# Mutating a nanobody against ParE

The target is the plasmid stabilization system protein ParE from Rhodobacterales.

Target sequence: MAAYHLTVSAEADVVGIWQYTAGTWSEAQAQIYHAELQTCFSRLAAGPFRSFEDVAPGLRSCRVGRHVVFWLAAAGEVPQVIAVLHERMDIFSRLADRLKATK

Starting nanobody, numbered sequentially along the chain: QVQLVESGGGLVQAGGSLRLSCAASGRQEKAKTMGWFRQAPGKERDIVAAIFVPDGFKYYADSVKGRFTISRDNAKNTVYLQMNSLKPEDTAVYYCNASDRKRPPGEPETSWGQGTQVTVSS

All structures and binding effects here are computed, and none is measured.

## CDR2 and the base of CDR3

What happens when the nanobody's tyrosine 59 goes to phenylalanine and serine 99 to arginine?

Prediction: The variant comes out behind the starting sequence. Position 59, in CDR2, still lies against target Ala35. In CDR3, Ser99 only grazes target Gln29 and Ile32, whereas arginine forms a salt bridge with target Glu36. Binder Thr33 and Ala50 gain contact with target Ile32, but binder Arg103 and Pro108 lose target Arg66 and Gln29, respectively. That disturbance may outweigh the new bridge.

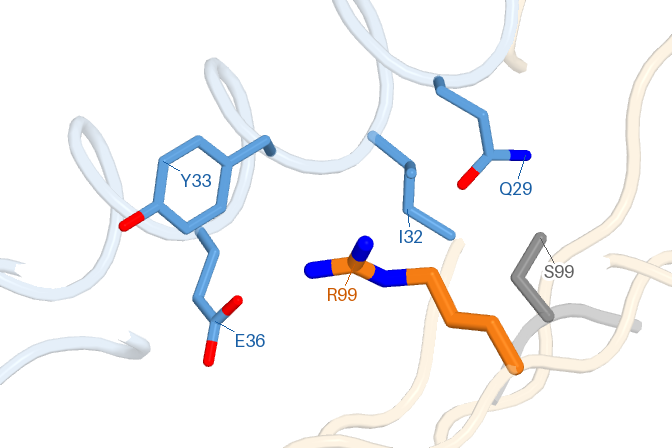
Serine 99 to arginine near target Gln29, Ile32 and Glu36, with the old side chain gray, the new one orange and target residues blue. These views use one predicted model apiece and draw its polar contacts as dashes; the description keeps to bonds found in a majority of the models.

How about tyrosine 59 to glycine with arginine 103 to tyrosine?

Prediction: The pair falls far behind, with no reliable binding pose. Glycine removes the ring covering target Ala35. Arg103 touches target Tyr33 and Arg66 and pairs with Glu36, a charge interaction tyrosine cannot supply. Either loss could matter.

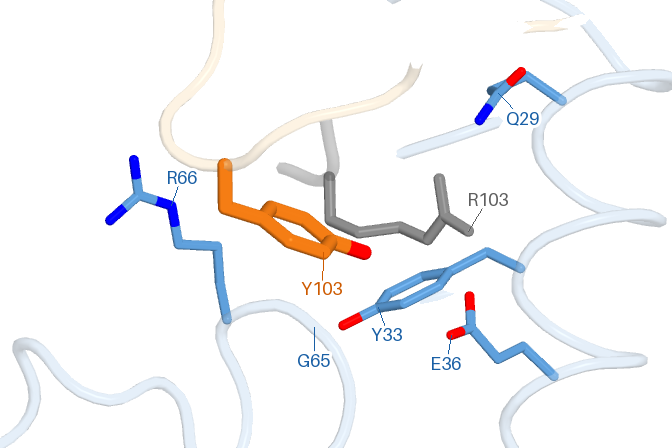
Arginine 103 to tyrosine, overlaid on the earlier pose, near target Tyr33, Glu36 and Arg66.

What follows from phenylalanine 57 to threonine and proline 104 to valine?

Prediction: The variant is predicted to bind much more weakly, and its placement is uncertain. Phe57 rests on target Arg43, and Pro104 on target Tyr20 and Trp25. Threonine lacks a flat face to lay against arginine, while valine may loosen a loop that proline holds in shape.

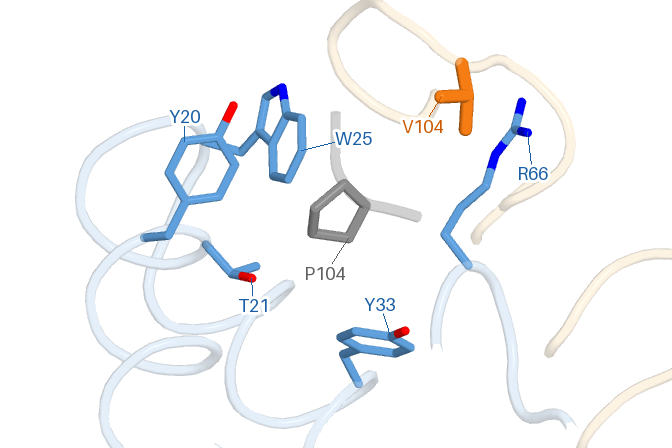
Proline 104 to valine, overlaid on the earlier pose, near target Tyr20 and Trp25.

And lysine 58 to proline with tyrosine 59 to phenylalanine?

Prediction: Predicted binding is improved, and this variant becomes the parent sequence. Position 58 only brushes target Thr39 before and after, while Phe59 keeps target Ala35 and adds Gln38. Binder Asp55 gains a salt bridge with target Arg43, and binder Arg101 settles against target Tyr33, although binder Arg103 leaves target Arg66. Proline may steady CDR2, but neither mutation is tested alone.

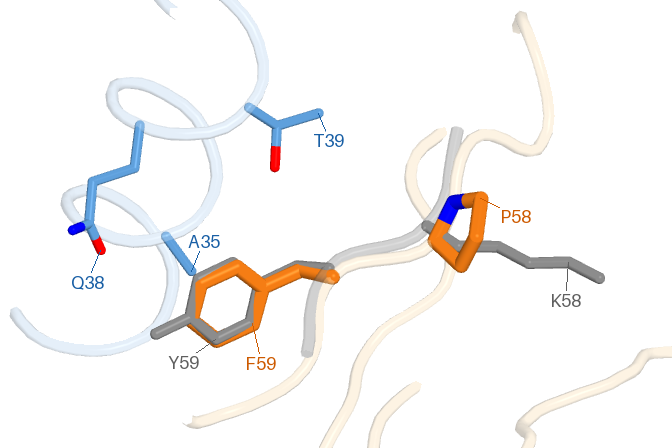
Lysine 58 to proline and tyrosine 59 to phenylalanine beside target Ala35, Gln38 and Thr39.

With those mutations carried forward, what do phenylalanine 59 to arginine and proline 104 to glutamine do?

Prediction: They come out far behind the parent sequence, without a dependable pose. Phe59 covers target Ala35 and Gln38, a patch offering arginine no opposite charge. Pro104, which now leans on target Arg66, gives way to a more flexible residue.

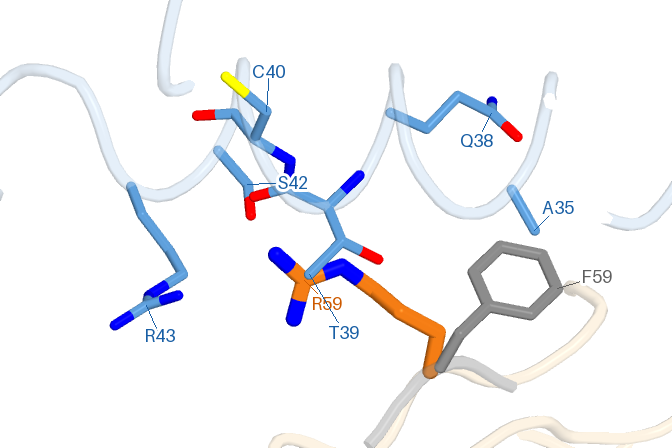
Phenylalanine 59 to arginine, overlaid on the earlier pose, near target Ala35 and Gln38.

What about phenylalanine 57 to glutamate and arginine 103 to tryptophan?

Prediction: Predicted binding is sharply reduced, and no clear pose emerges. Phe57 lies across target Thr39 and Arg43, while Arg103 has no consistent contact in this parent. Glutamate could in principle pair with target Arg43, but it gives up the ring's broad surface. The bulky tryptophan could also be responsible.

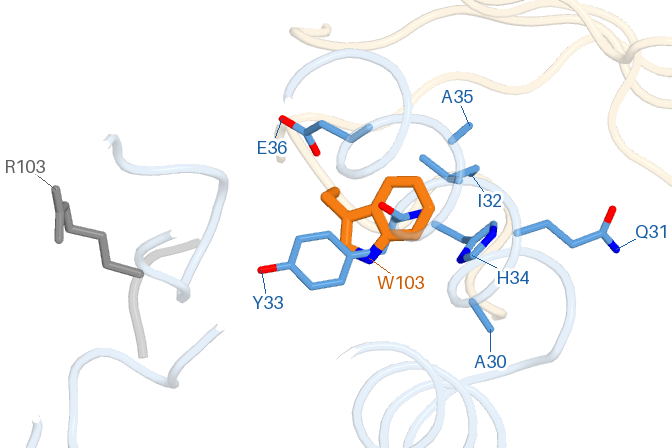
Arginine 103 to tryptophan, overlaid on the earlier pose, near target Ile32, Tyr33 and Glu36.

## CDR3 and its neighbors

What is the effect of threonine 33 to serine with arginine 101 to lysine?

Prediction: The variant lands far behind and cannot be placed with confidence. Thr33, in CDR1, just skims target Ile32. Arg101 rests on target Tyr33 and forms a salt bridge with Glu36. Lysine keeps the charge but lacks arginine's flat guanidinium group, so shape may matter too, though serine's share is unknown.

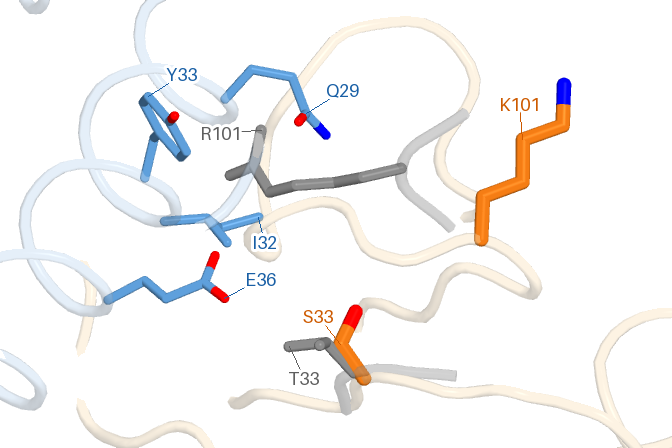
Threonine 33 to serine and arginine 101 to lysine, overlaid on the earlier pose, near target Ile32, Tyr33 and Glu36.

How do proline 105 to tryptophan and glutamate 107 to phenylalanine fare?

Prediction: This variant is predicted to bind more weakly. Pro105 has no lasting contact, and tryptophan reaches target His86 and Arg88. However, Glu107 sits against target Trp25, which phenylalanine hardly meets. The new contacts may not make up for that loss or for a more flexible backbone.

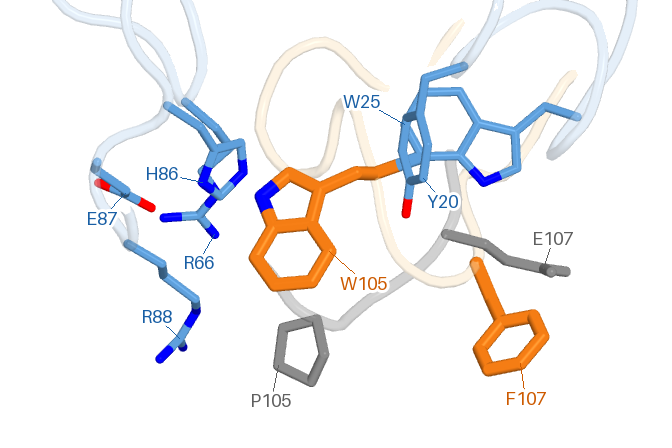
Proline 105 to tryptophan and glutamate 107 to phenylalanine near target Trp25, His86 and Arg88, with the old binder overlaid on the new pose.

What comes of phenylalanine 52 to leucine and lysine 102 to serine?

Prediction: The pair trails the parent sequence by a wide margin, with no trustworthy pose. Phe52, in CDR2, spans target Ala35, Glu36 and Thr39, whereas Lys102 makes no regular contact. Leucine is hydrophobic too, but smaller and branched, and may cover that patch poorly.

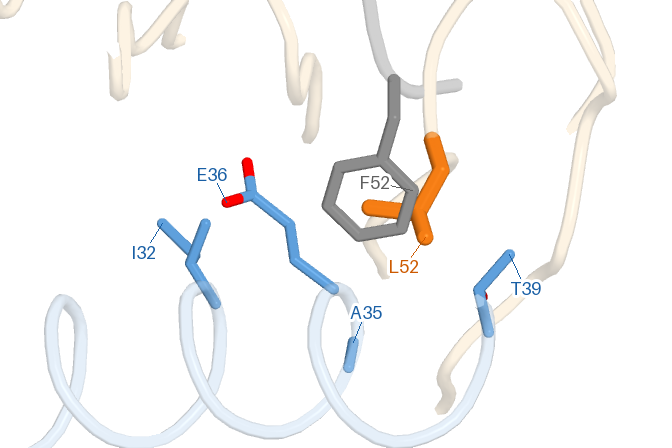
Phenylalanine 52 to leucine beside target Ala35, Glu36 and Thr39.

And phenylalanine 59 to tyrosine with proline 108 to tryptophan?

Prediction: The variant comes out ahead and becomes the parent sequence. Pro108 touches target Trp25 and Gln29. Tryptophan keeps both, extends to target Thr21, Ile32 and Tyr33, and makes a backbone hydrogen bond with Gln29. The restored Tyr59 holds target Ala35 but drops Gln38, and binder Glu107 loses target Trp25. A large ring filling a mostly hydrophobic site is the likeliest explanation, although the two mutations are not separated.

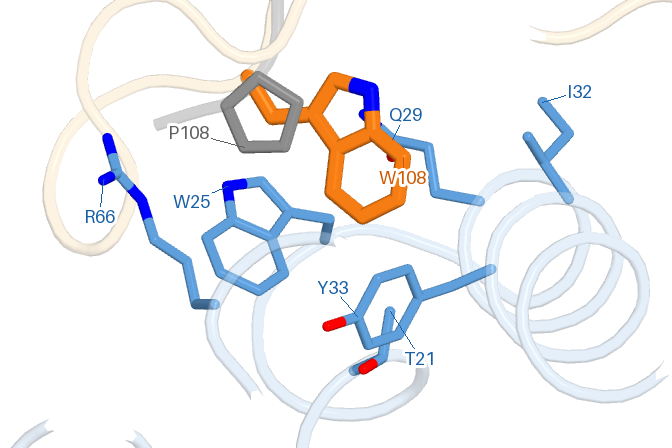
Proline 108 to tryptophan among target Thr21, Trp25, Gln29, Ile32 and Tyr33.

On this parent, with Pro58, Tyr59 and Trp108, what do aspartate 55 to threonine and arginine 101 to isoleucine do?

Prediction: Predicted binding drops steeply, and the pose is unresolved. Asp55 pairs with target Arg43, and Arg101 pairs with target Glu36 while lying on Tyr33. Neutral replacements can form neither salt bridge, which plausibly accounts for the drop.

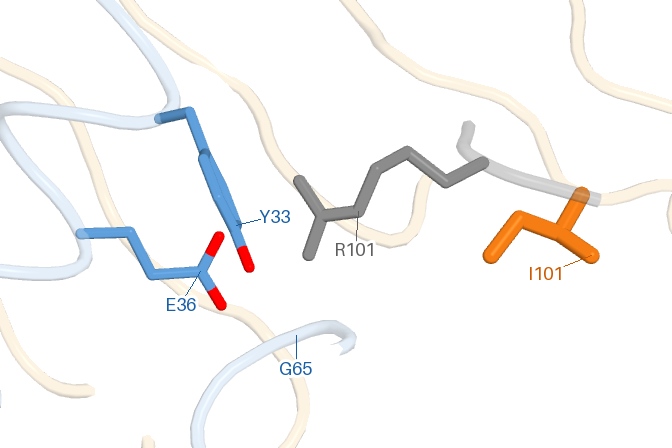
Arginine 101 to isoleucine, overlaid on the earlier pose, near target Tyr33 and Glu36.

What happens with threonine 33 to arginine and proline 104 to tyrosine?

Prediction: The variant falls far behind. Where Thr33 only grazes target Ile32, arginine forms a salt bridge with target Glu36. Binder Arg101 loses that same partner along with target Tyr33, ending up beside the like charge of target Arg66. Tyr104 finds no stable contact in place of proline's light touch on Arg66, and binder Trp108 loses target Thr21. The new arginine appears to displace a better-placed one.

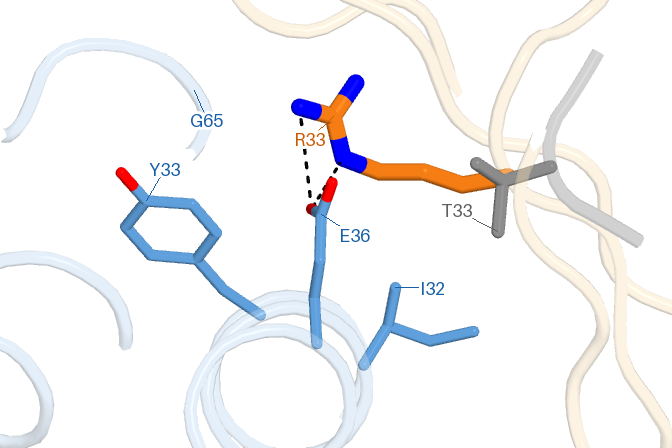
Threonine 33 to arginine beside target Ile32, Tyr33 and Glu36.

## The CDR2 rings and the far end of CDR3

How does phenylalanine 52 to leucine with threonine 110 to isoleucine compare?

Prediction: It is predicted to bind far more weakly, and the nanobody shifts on the target. Position 52 trades target Ala35, Glu36 and Thr39 for Glu11, and position 110 trades target Gln29 for Trp18. Binder Asp55 loses its bridge to target Arg43. Both Leu52 variants fare poorly, suggesting that the ring helps fix the pose.

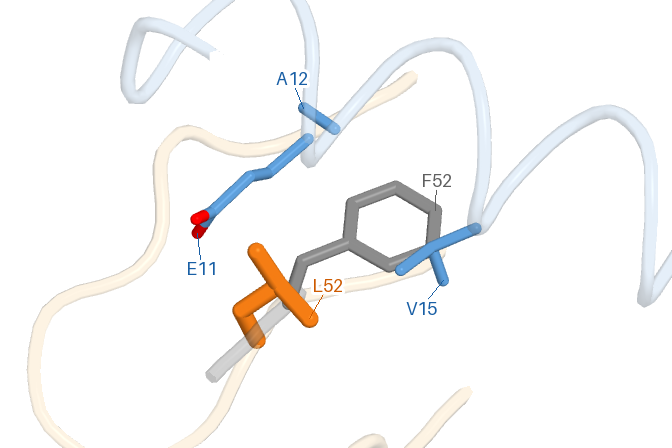
Phenylalanine 52 to leucine near target Glu11, Ala12 and Val15, with the old binder overlaid on the new pose.

What about proline 58 to aspartate and threonine 110 to histidine?

Prediction: Predicted binding is greatly reduced, leaving no convincing pose. Pro58 scarcely meets target Thr39, so contacts say little about its role, which may be to shape the backbone. Thr110 lies against target Gln29, where histidine could be too bulky.

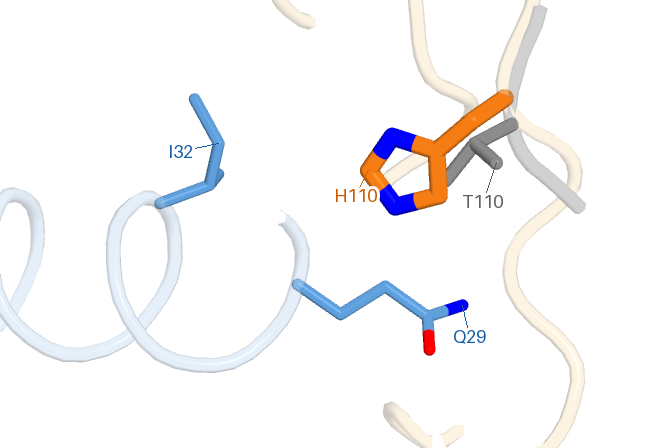
Threonine 110 to histidine beside target Gln29 and Ile32.

And phenylalanine 57 to glutamine with threonine 110 to tyrosine?

Prediction: This pair comes out far behind, its pose uncertain. Glutamine removes the ring from target Thr39 and Arg43, much as threonine and glutamate do in earlier steps. Tyrosine may also crowd the spot beside target Gln29 that Thr110 occupies.

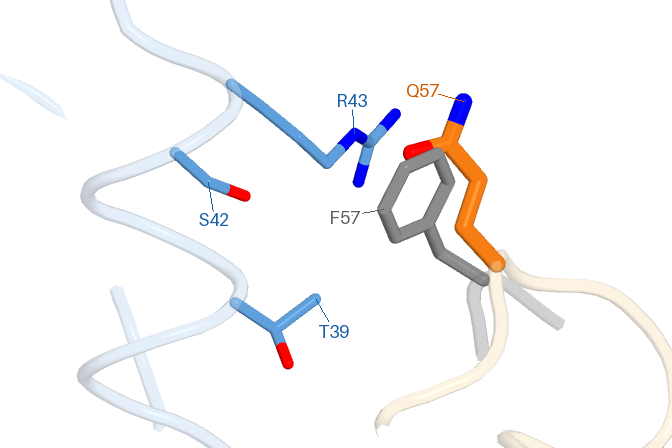
Phenylalanine 57 to glutamine, overlaid on the earlier pose, near target Thr39, Ser42 and Arg43.

What results from phenylalanine 52 to isoleucine and tyrosine 59 to proline?

Prediction: Much weaker binding is predicted, with no settled placement. Both rings on target Ala35 disappear, including the one that reaches Glu36 and Thr39. The smaller replacements probably cover less, and proline may distort the strand.

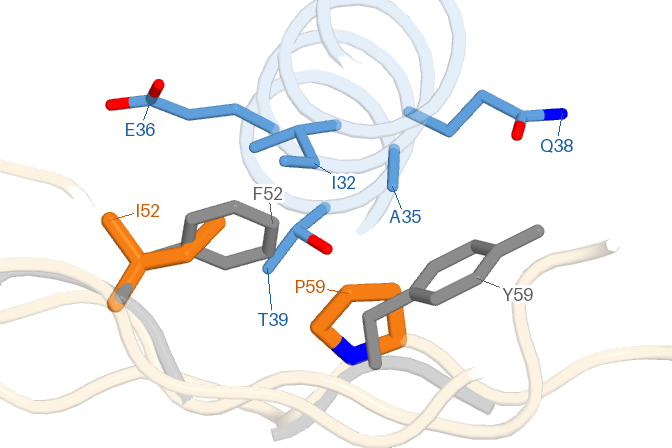
Phenylalanine 52 to isoleucine and tyrosine 59 to proline, overlaid on the earlier pose, near target Ala35, Glu36 and Thr39.

How do phenylalanine 52 to tyrosine and glutamate 107 to phenylalanine perform?

Prediction: They fall far behind and yield no credible pose. Tyrosine keeps the ring, but its hydroxyl may not fit against target Ala35, Glu36 and Thr39. Glu107 has no persistent contact here, yet Phe107 also appears in an earlier unfavorable step, so the cause remains open.

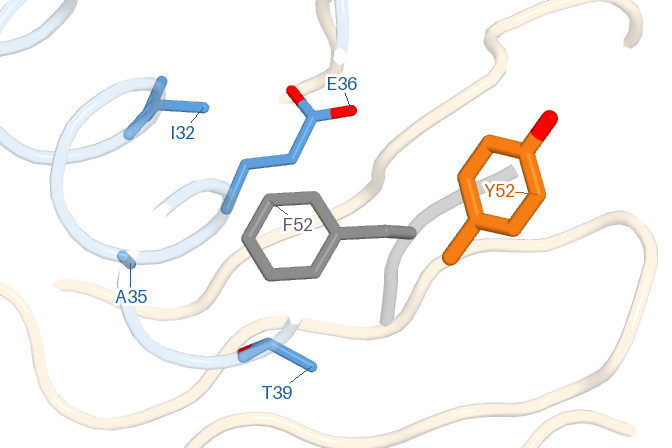
Phenylalanine 52 to tyrosine, overlaid on the earlier pose, near target Ala35, Glu36 and Thr39.

What do tyrosine 59 to serine and arginine 101 to leucine do?

Prediction: Predicted binding is strongly reduced, and the nanobody has no well-defined pose. Serine offers target Ala35 little cover. Leucine might still touch target Tyr33, but it cannot replace arginine's salt bridge with Glu36.

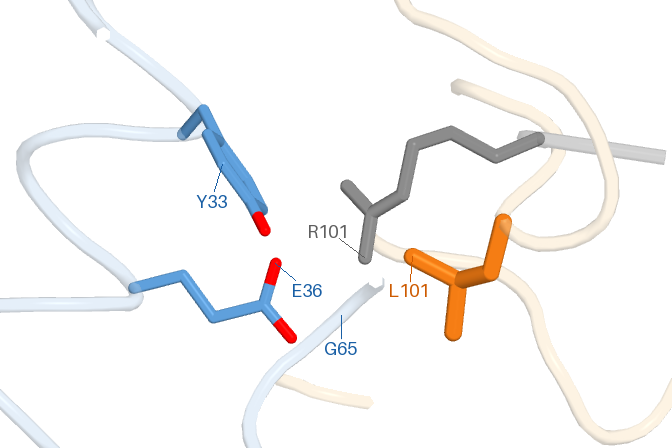
Arginine 101 to leucine, overlaid on the earlier pose, near target Tyr33 and Glu36.

## What ParE wants from a binder

The best design differs from the start by lysine 58 to proline and proline 108 to tryptophan. It comes out far ahead of the start in the prediction, with moderate confidence in its interface.

Final sequence: QVQLVESGGGLVQAGGSLRLSCAASGRQEKAKTMGWFRQAPGKERDIVAAIFVPDGFPYYADSVKGRFTISRDNAKNTVYLQMNSLKPEDTAVYYCNASDRKRPPGEWETSWGQGTQVTVSS

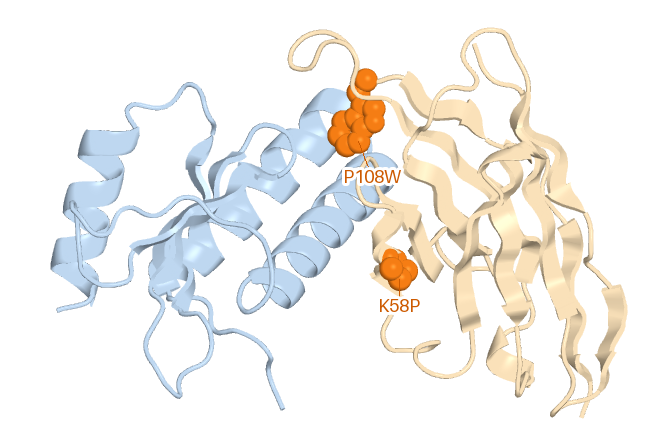
The final complex, with the target pale blue, the binder pale orange and the side chains that differ from the start as orange spheres.

The predictions favor aromatic side chains along the target's helical face. Binder Trp108 fills the site around target Trp25, Gln29, Ile32 and Tyr33. In CDR2, Phe52 covers target Ala35, Glu36 and Thr39, Phe57 lies on Thr39 and Arg43, and tyrosine or phenylalanine at 59 rests on Ala35, with proline favored next door at 58.

They also favor pairing binder Arg101 with target Glu36 and binder Asp55 with target Arg43, and keeping the small Thr110 beside target Gln29. Framework residues Phe37, Arg45, Ile47 and Trp112, never mutated here, hold the patch formed by target Ala28, Gln31 and Ile32.

Because every step changes two residues, individual preferences remain inferences. On that basis, the predictions argue against shrinking the CDR2 rings, replacing Arg101 or Pro104, enlarging position 110, or adding another arginine that competes for target Glu36.